# Interface mutations in an antibody Fv directed at a Txe/YoeB toxin

The starting design was an antibody Fv placed against a Txe/YoeB family addiction module toxin from Porphyromonas. All structures and binding effects described here were computed, not measured.

Target sequence: MSYKILFTKRADREYKDLQRSGMKSVVAKATRLLLEMKDTPRKGGGKPEILRHYLGKEVWSRRLDKKNRMVYEIRDGEIIVLVLSVTGHYDDK

Starting Fv: VH: QVQLQQSGAELSKPGASVKMSCKASGYTFTDFRMHWIKQRPGQGLEWIGYIRPYDGYTEYNQNFKDKATLTADKSSSTAYMELSSLTSEDSAVYYCARRARGFNYWGQGTTLTVSS VL: DIQLTQSPSSLAVSAGDNVTMSCKSSQSVLDDEVEINFLAWYQQKPGQSPKLLIYWASNRYSGVPDRFTGSGSGTDFTLTISRVQVEDLAIYYCHQSLNGYTFGGGTKLEIK

Computed backbone of the complex, before any changes:
Amino acid sequence: MSYKILFTKRADREYKDLQRSGMKSVVAKATRLLLEMKDTPRKGGGKPEILRHYLGKEVWSRRLDKKNRMVYEIRDGEIIVLVLSVTGHYDDK
Amino acid sequence: QVQLQQSGAELSKPGASVKMSCKASGYTFTDFRMHWIKQRPGQGLEWIGYIRPYDGYTEYNQNFKDKATLTADKSSSTAYMELSSLTSEDSAVYYCARRARGFNYWGQGTTLTVSS
Amino acid sequence: DIQLTQSPSSLAVSAGDNVTMSCKSSQSVLDDEVEINFLAWYQQKPGQSPKLLIYWASNRYSGVPDRFTGSGSGTDFTLTISRVQVEDLAIYYCHQSLNGYTFGGGTKLEIK
């Protein structure tokens, strides 16, 4: 079953900034991981890791490189993956 | 095809506990939450809670927090609900349901009758 | 907590009529991040489990006849059944999943 990938306003801005940054390998990995998450949001590249401090939400991270991570919420009840951030260091919330 | 098969009708006494089951087939059990919904005779639908079979995380309606316990067995693709300290108010049909853009699959319901 | 109020509580119509029923939420069910109204409609025929009709306020679930139309946004939602048929005899429930999981009280549809 194919998930719809959506971005928060923050994540959309960060992804566009990343695309303009000239960091081609990081962008390529982010794109590849987004495509994987359509079918396997809990498995695949970037060492997917569940983040348990998000009460009532299923939030995961995947590594883009040593400095950059993608953080996203899985809403299986809606078949949505919501990308929350594409930042250098993940800020623990 | 997707099926949710619930256990049979239960007759119980006040103060007892009951454990009912919901066996899932036709999809990857660990990919979706399993919800439980109560319907008293002639009344509307009331959400009880869900379990996430992937890791066992549960969320409950506050009204059922001390009444219902949800568990799942990944190896048998079966979700369970245990109701404790039964009263006549617990007499109802109980549904399991899977959400994928709404509750798109429902079990047939398990009827619980709590008689004095 | 989000309350859903359905109206009317019941109605009776003739086969072939058009029917409209309302679901009003105490708070918006529009998720601003994804711009989706997390409101659904269910049909429950006597002696049966509920069946999904509409998700995301206006999206018809697979196999649902096109005479069932969902509309509305935010706090006000409508289910319309055109050319009502005898087999549409049921209770119709709205449901929200933005914050918690809440069913409306239902609208009972009878065919004269």

Binder residues are marked HC (heavy chain) or LC (light chain), and unmarked residues belong to the target. Numbering is sequential along each chain.

The Fv cradled the target's acidic Asp76–Gly77–Glu78 loop and the adjoining strands. HC Arg33 paired with Asp76, HC Arg99 paired with Glu78, and HC Arg101 hydrogen-bonded to the loop backbone. LC Trp56 and LC Phe38 rested on Glu78 and Ile80, while LC Val34 covered Leu6 and Leu82. Each variant was compared with the reference, the best design up to that point.

## LC Leu98→Val

After LC Leu98→Val, the binder showed a predicted gain in affinity over the starting design. Neither side chain at this CDR-L3 position made steady contact with the target, so the contacts did not explain the gain. The variant became the reference.

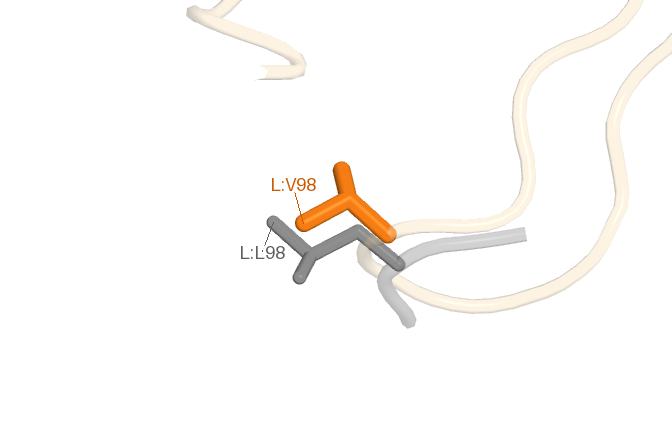
LC Leu98→Val is shown with the old side chain gray and the new one orange; target residues, blue in the close-ups, are too distant to appear here. Here and below, any dashes link polar atoms that lie close in one sampled model; the text counts only contacts that most of the models share.

## HC Asp31→Asn and HC Tyr54→Phe

With HC Asp31→Asn and HC Tyr54→Phe, predicted engagement remained about steady. In CDR-H1, the neutral amide replaced a salt bridge to Arg42 with a hydrogen bond and packing. In CDR-H2, HC Phe54 kept the tyrosine's contact with Ile50 but left Trp60, and nearby contacts with Glu58 and Gly56 lapsed. Gains and losses may have offset each other, and neither mutation was retained.

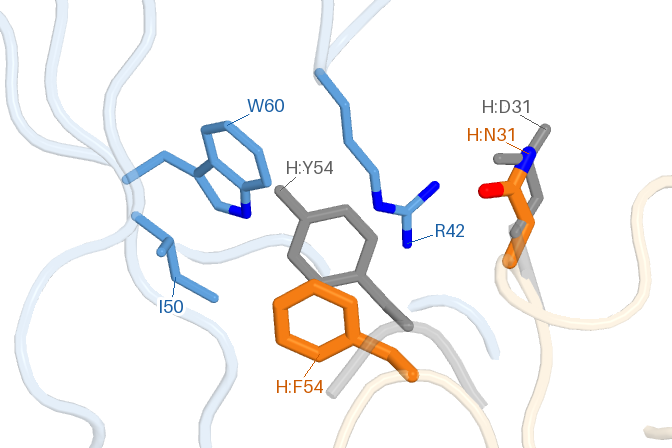
HC Asp31→Asn and HC Tyr54→Phe are shown with target Arg42, Ile50 and Trp60.

## HC Phe32→Tyr and LC Asp32→Glu

The variant combining HC Phe32→Tyr and LC Asp32→Glu was predicted to be the stronger binder. The CDR-H1 ring still lay against Ile79, and it now also packed against Met1 and hydrogen-bonded to its backbone, as an added hydroxyl would allow. LC position 32 had no steady target contact before or after.

Elsewhere, HC Arg52 gained a salt bridge to Glu58, and HC Arg33 and HC Arg99 gained contacts with Gly77. HC Asp31 lost its bonds to Arg42, and HC Arg33 lost a backbone hydrogen bond with Asp76. The tyrosine offered the more visible explanation, but neither mutation was tested alone. Both entered the reference.

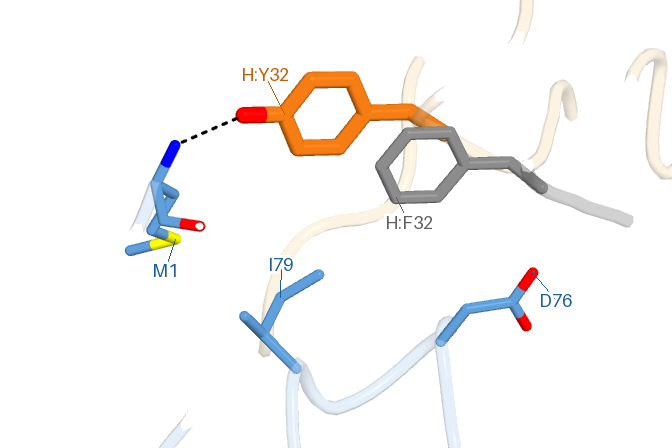
HC Phe32→Tyr is shown with target Met1, Asp76 and Ile79.

## LC Glu33→Tyr and LC Val34→Ile

With LC Glu33→Tyr and LC Val34→Ile in CDR-L1, the modelled grip on the target weakened. LC Glu33 had paired with Arg75 and packed against Leu82, despite lying near the like-charged Glu73, whereas the tyrosine made no lasting contact. LC Ile34 covered Leu6 and Leu82 as valine had. The lost salt bridge was a plausible cause, although a cost from the larger isoleucine could not be excluded. The pair was discarded.

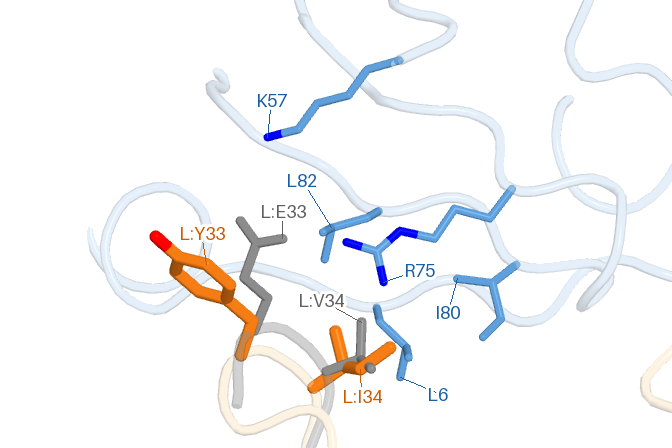
LC Glu33→Tyr and LC Val34→Ile are shown with target Leu6, Lys57, Arg75, Ile80 and Leu82.

## HC Arg33→Gln

HC Arg33→Gln raised predicted affinity above that of the reference. This CDR-H1 residue traded its salt bridge to Asp76 for a hydrogen bond and still packed against Asp76 and Gly77. A shorter, neutral donor may have fitted better beside the loop, or eased repulsion among the binder's arginines. The variant became the reference.

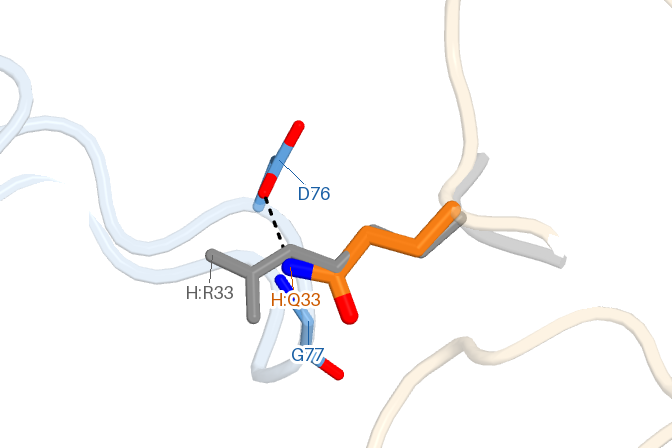
HC Arg33→Gln is shown with target Asp76 and Gly77.

## HC Arg101→Lys and LC Val34→Thr

Predicted engagement faded with HC Arg101→Lys and LC Val34→Thr. In CDR-H3, HC Arg101 had packed against Met1, Glu78 and Ile79 and hydrogen-bonded to the backbones of Ser2, Glu78 and Ile79. Lysine, which lacks the broad guanidinium group and its multiple donors, kept only the Ile79 packing and the main-chain bond to Gly77. LC Thr34 still touched Leu6 and Leu82 but brought a hydroxyl to a hydrophobic patch. Either change could have contributed, and neither was kept.

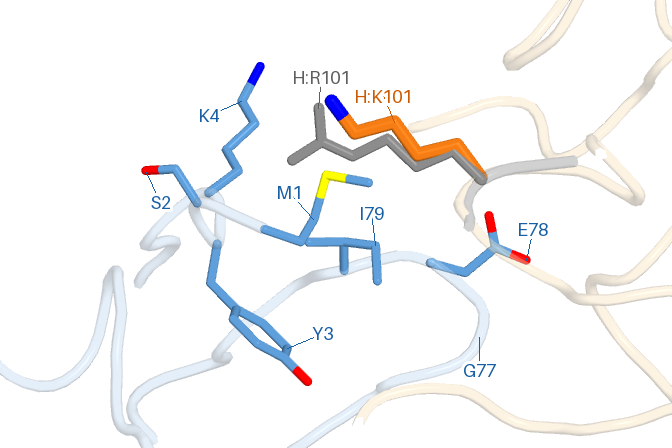
HC Arg101→Lys is shown with target Met1, Ser2, Tyr3, Lys4, Gly77, Glu78 and Ile79.

## LC Trp56→Leu

The LC Trp56→Leu variant was predicted to be a much weaker binder than the reference. The CDR-L2 indole had lain across Lys4 and Ile80 while hydrogen-bonding to Glu78. Leucine only grazed Glu78, and HC Tyr32 also lost its packing against Met1. Hydrophobicity alone apparently could not replace a broad ring carrying a hydrogen-bond donor. Tryptophan was retained.

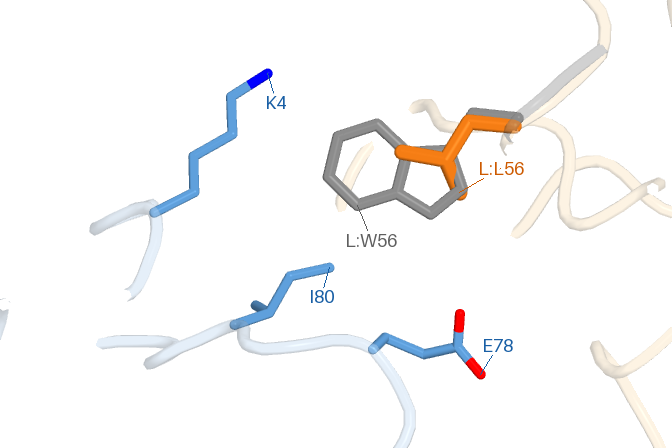
LC Trp56→Leu is shown with target Lys4, Glu78 and Ile80.

## LC Trp56→Lys

With LC Trp56→Lys, the binder was expected to hold the target far less well. Lysine reproduced none of the indole's contacts and placed a positive charge near Lys4. Although HC Arg52 gained packing against Glu58, HC Arg101 lost its contacts with Glu78 and its hydrogen bond to Ile79. As with leucine, losing the ring probably loosened the surrounding interface. The reference was unchanged.

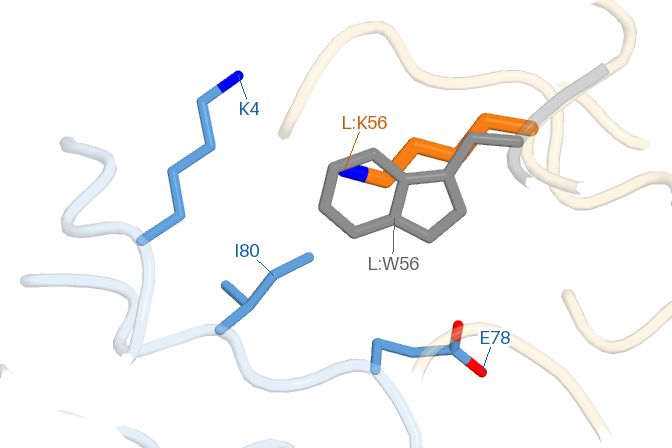
LC Trp56→Lys is shown with target Lys4, Glu78 and Ile80.

## HC Arg99→Lys

After HC Arg99→Lys, predicted affinity was roughly level with the reference. Lysine preserved the Glu78 salt bridge and Gly77 packing, and added a hydrogen bond to the Gly77 backbone. Either long cation seemed to serve at this CDR-H3 position, and arginine stayed.

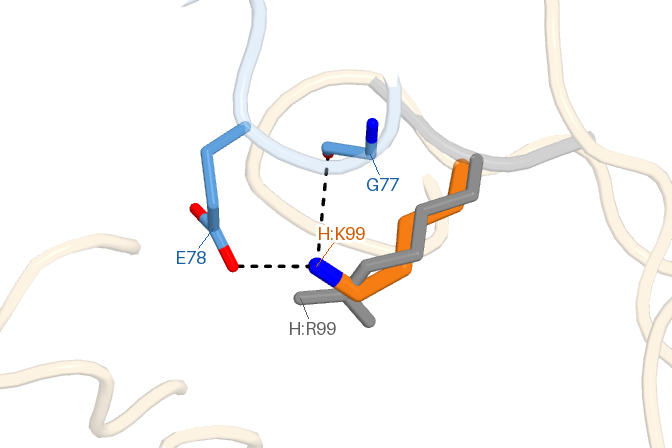
HC Arg99→Lys is shown with target Gly77 and Glu78.

## HC Arg101→Tyr and LC Trp56→Tyr

Predicted engagement fell sharply with HC Arg101→Tyr and LC Trp56→Tyr. The complex could not be modelled reliably, so no new contacts could be assigned. Both original residues had bonded to Glu78, and replacing them together may have left the loop without its main supports. Their separate effects were unresolved, and the variant was dropped.

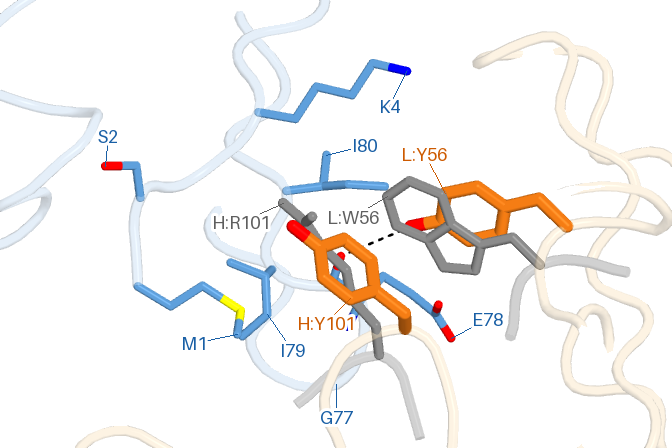
HC Arg101→Tyr and LC Trp56→Tyr are shown with target Met1, Ser2, Lys4, Gly77, Glu78, Ile79 and Ile80.

## HC Arg52→Asn

The HC Arg52→Asn variant was the weaker binder in the prediction. The CDR-H2 arginine had formed a salt bridge with Glu58 despite the nearby positive charge of Arg42. Asparagine merely brushed Asp76, and HC Gln33 lost its Asp76 hydrogen bond and Gly77 packing. These losses evidently outweighed any relief of repulsion, and the mutation was not kept.

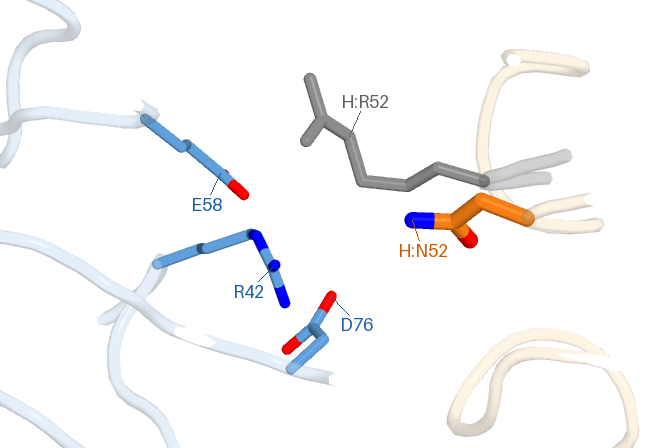
HC Arg52→Asn is shown with target Arg42, Glu58 and Asp76.

## LC Ile36→Tyr

With LC Ile36→Tyr, the modelled grip was about the same. The CDR-L1 isoleucine had only skimmed Leu6 and Ile80, whereas tyrosine packed against Lys4 and Leu6 and hydrogen-bonded to Lys4. LC Phe38, however, lost contact with Ile80, which may have cancelled the benefit. The reference stood.

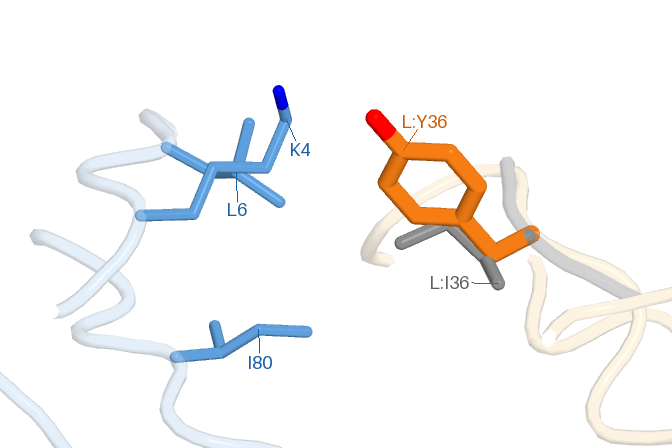
LC Ile36→Tyr is shown with target Lys4, Leu6 and Ile80.

## HC Arg52→Lys

HC Arg52→Lys left predicted affinity on a par with the reference. Lysine remained near Arg42, kept the Glu58 salt bridge and formed another with Asp76. The contrast with asparagine suggested that charge and reach mattered here. Without a clear gain, arginine was retained.

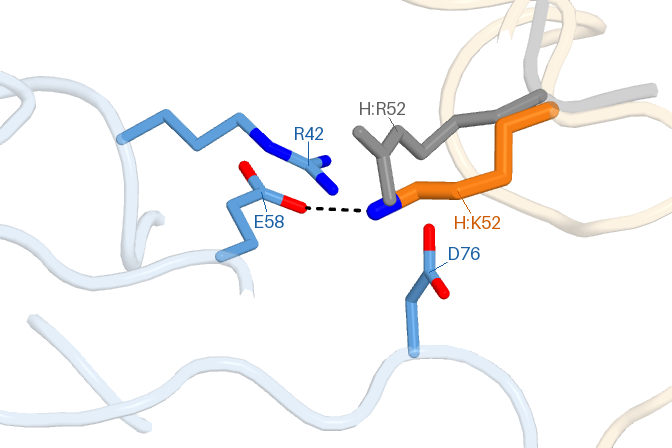
HC Arg52→Lys is shown with target Arg42, Glu58 and Asp76.

## HC Arg52→Ala

Engagement was predicted to decline with HC Arg52→Ala. Alanine made no steady target contact, so the Glu58 salt bridge disappeared, and HC Gln33 again lost its Asp76 hydrogen bond and Gly77 packing. The long cation thus appeared to support its neighbor as well. The variant was discarded.

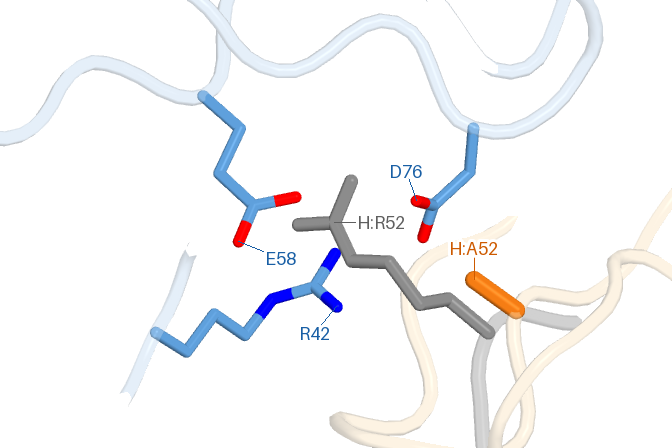
HC Arg52→Ala is shown with target Arg42, Glu58 and Asp76.

## HC Arg52→Val and HC Tyr54→Lys

The variant carrying HC Arg52→Val and HC Tyr54→Lys was predicted to bind much more weakly. HC Val52 made no lasting target contact, and HC Gln33 lost its hold on both Asp76 and Gly77. HC Lys54 gave up the tyrosine's packing against Arg42 and Trp60 and put a like charge beside Arg42. The drop exceeded those for asparagine or alanine at HC position 52, suggesting an added cost from the lysine, although valine was not tested alone. Neither mutation was adopted.

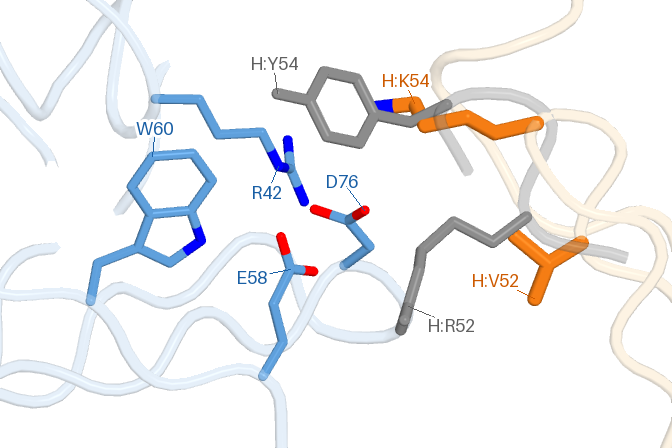
HC Arg52→Val and HC Tyr54→Lys are shown with target Arg42, Glu58, Trp60 and Asp76.

## Final design and target preferences

The best design carried LC Leu98→Val, HC Phe32→Tyr, LC Asp32→Glu and HC Arg33→Gln. It was predicted to bind far better than the starting Fv, with a confidently modelled interface.

Final Fv: VH: QVQLQQSGAELSKPGASVKMSCKASGYTFTDYQMHWIKQRPGQGLEWIGYIRPYDGYTEYNQNFKDKATLTADKSSSTAYMELSSLTSEDSAVYYCARRARGFNYWGQGTTLTVSS VL: DIQLTQSPSSLAVSAGDNVTMSCKSSQSVLDEEVEINFLAWYQQKPGQSPKLLIYWASNRYSGVPDRFTGSGSGTDFTLTISRVQVEDLAIYYCHQSVNGYTFGGGTKLEIK

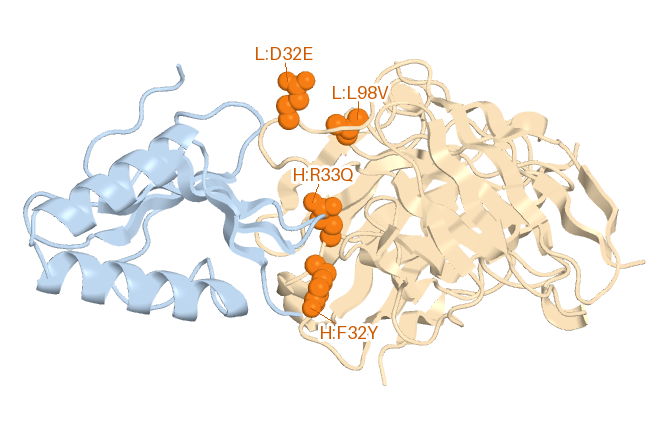
The final complex is shown with the target pale blue, the binder pale orange and the side chains that differ from the start as orange spheres.

The predictions favored a binder that enclosed the Asp76–Glu78 loop and covered the neighboring strands. The clearest preferences were tryptophan at LC 56, spanning Lys4, Glu78 and Ile80, and a long cation at HC 52, reaching Glu58. Either arginine or lysine served there and at HC 99, opposite Glu78. At HC 33, neutral glutamine was preferred to arginine against Asp76.

Evidence from paired mutations pointed less firmly to arginine at HC 101 for backbone hydrogen bonding, tyrosine at HC 32 against Met1 and Ile79, and an aromatic ring at HC 54. It also supported keeping LC Glu33 opposite Arg75 and LC Val34 over Leu6 and Leu82. The predictions disfavored removing the indole at LC 56, placing short neutral residues at HC 52, and substituting lysine for the rings beside Lys4 or Arg42.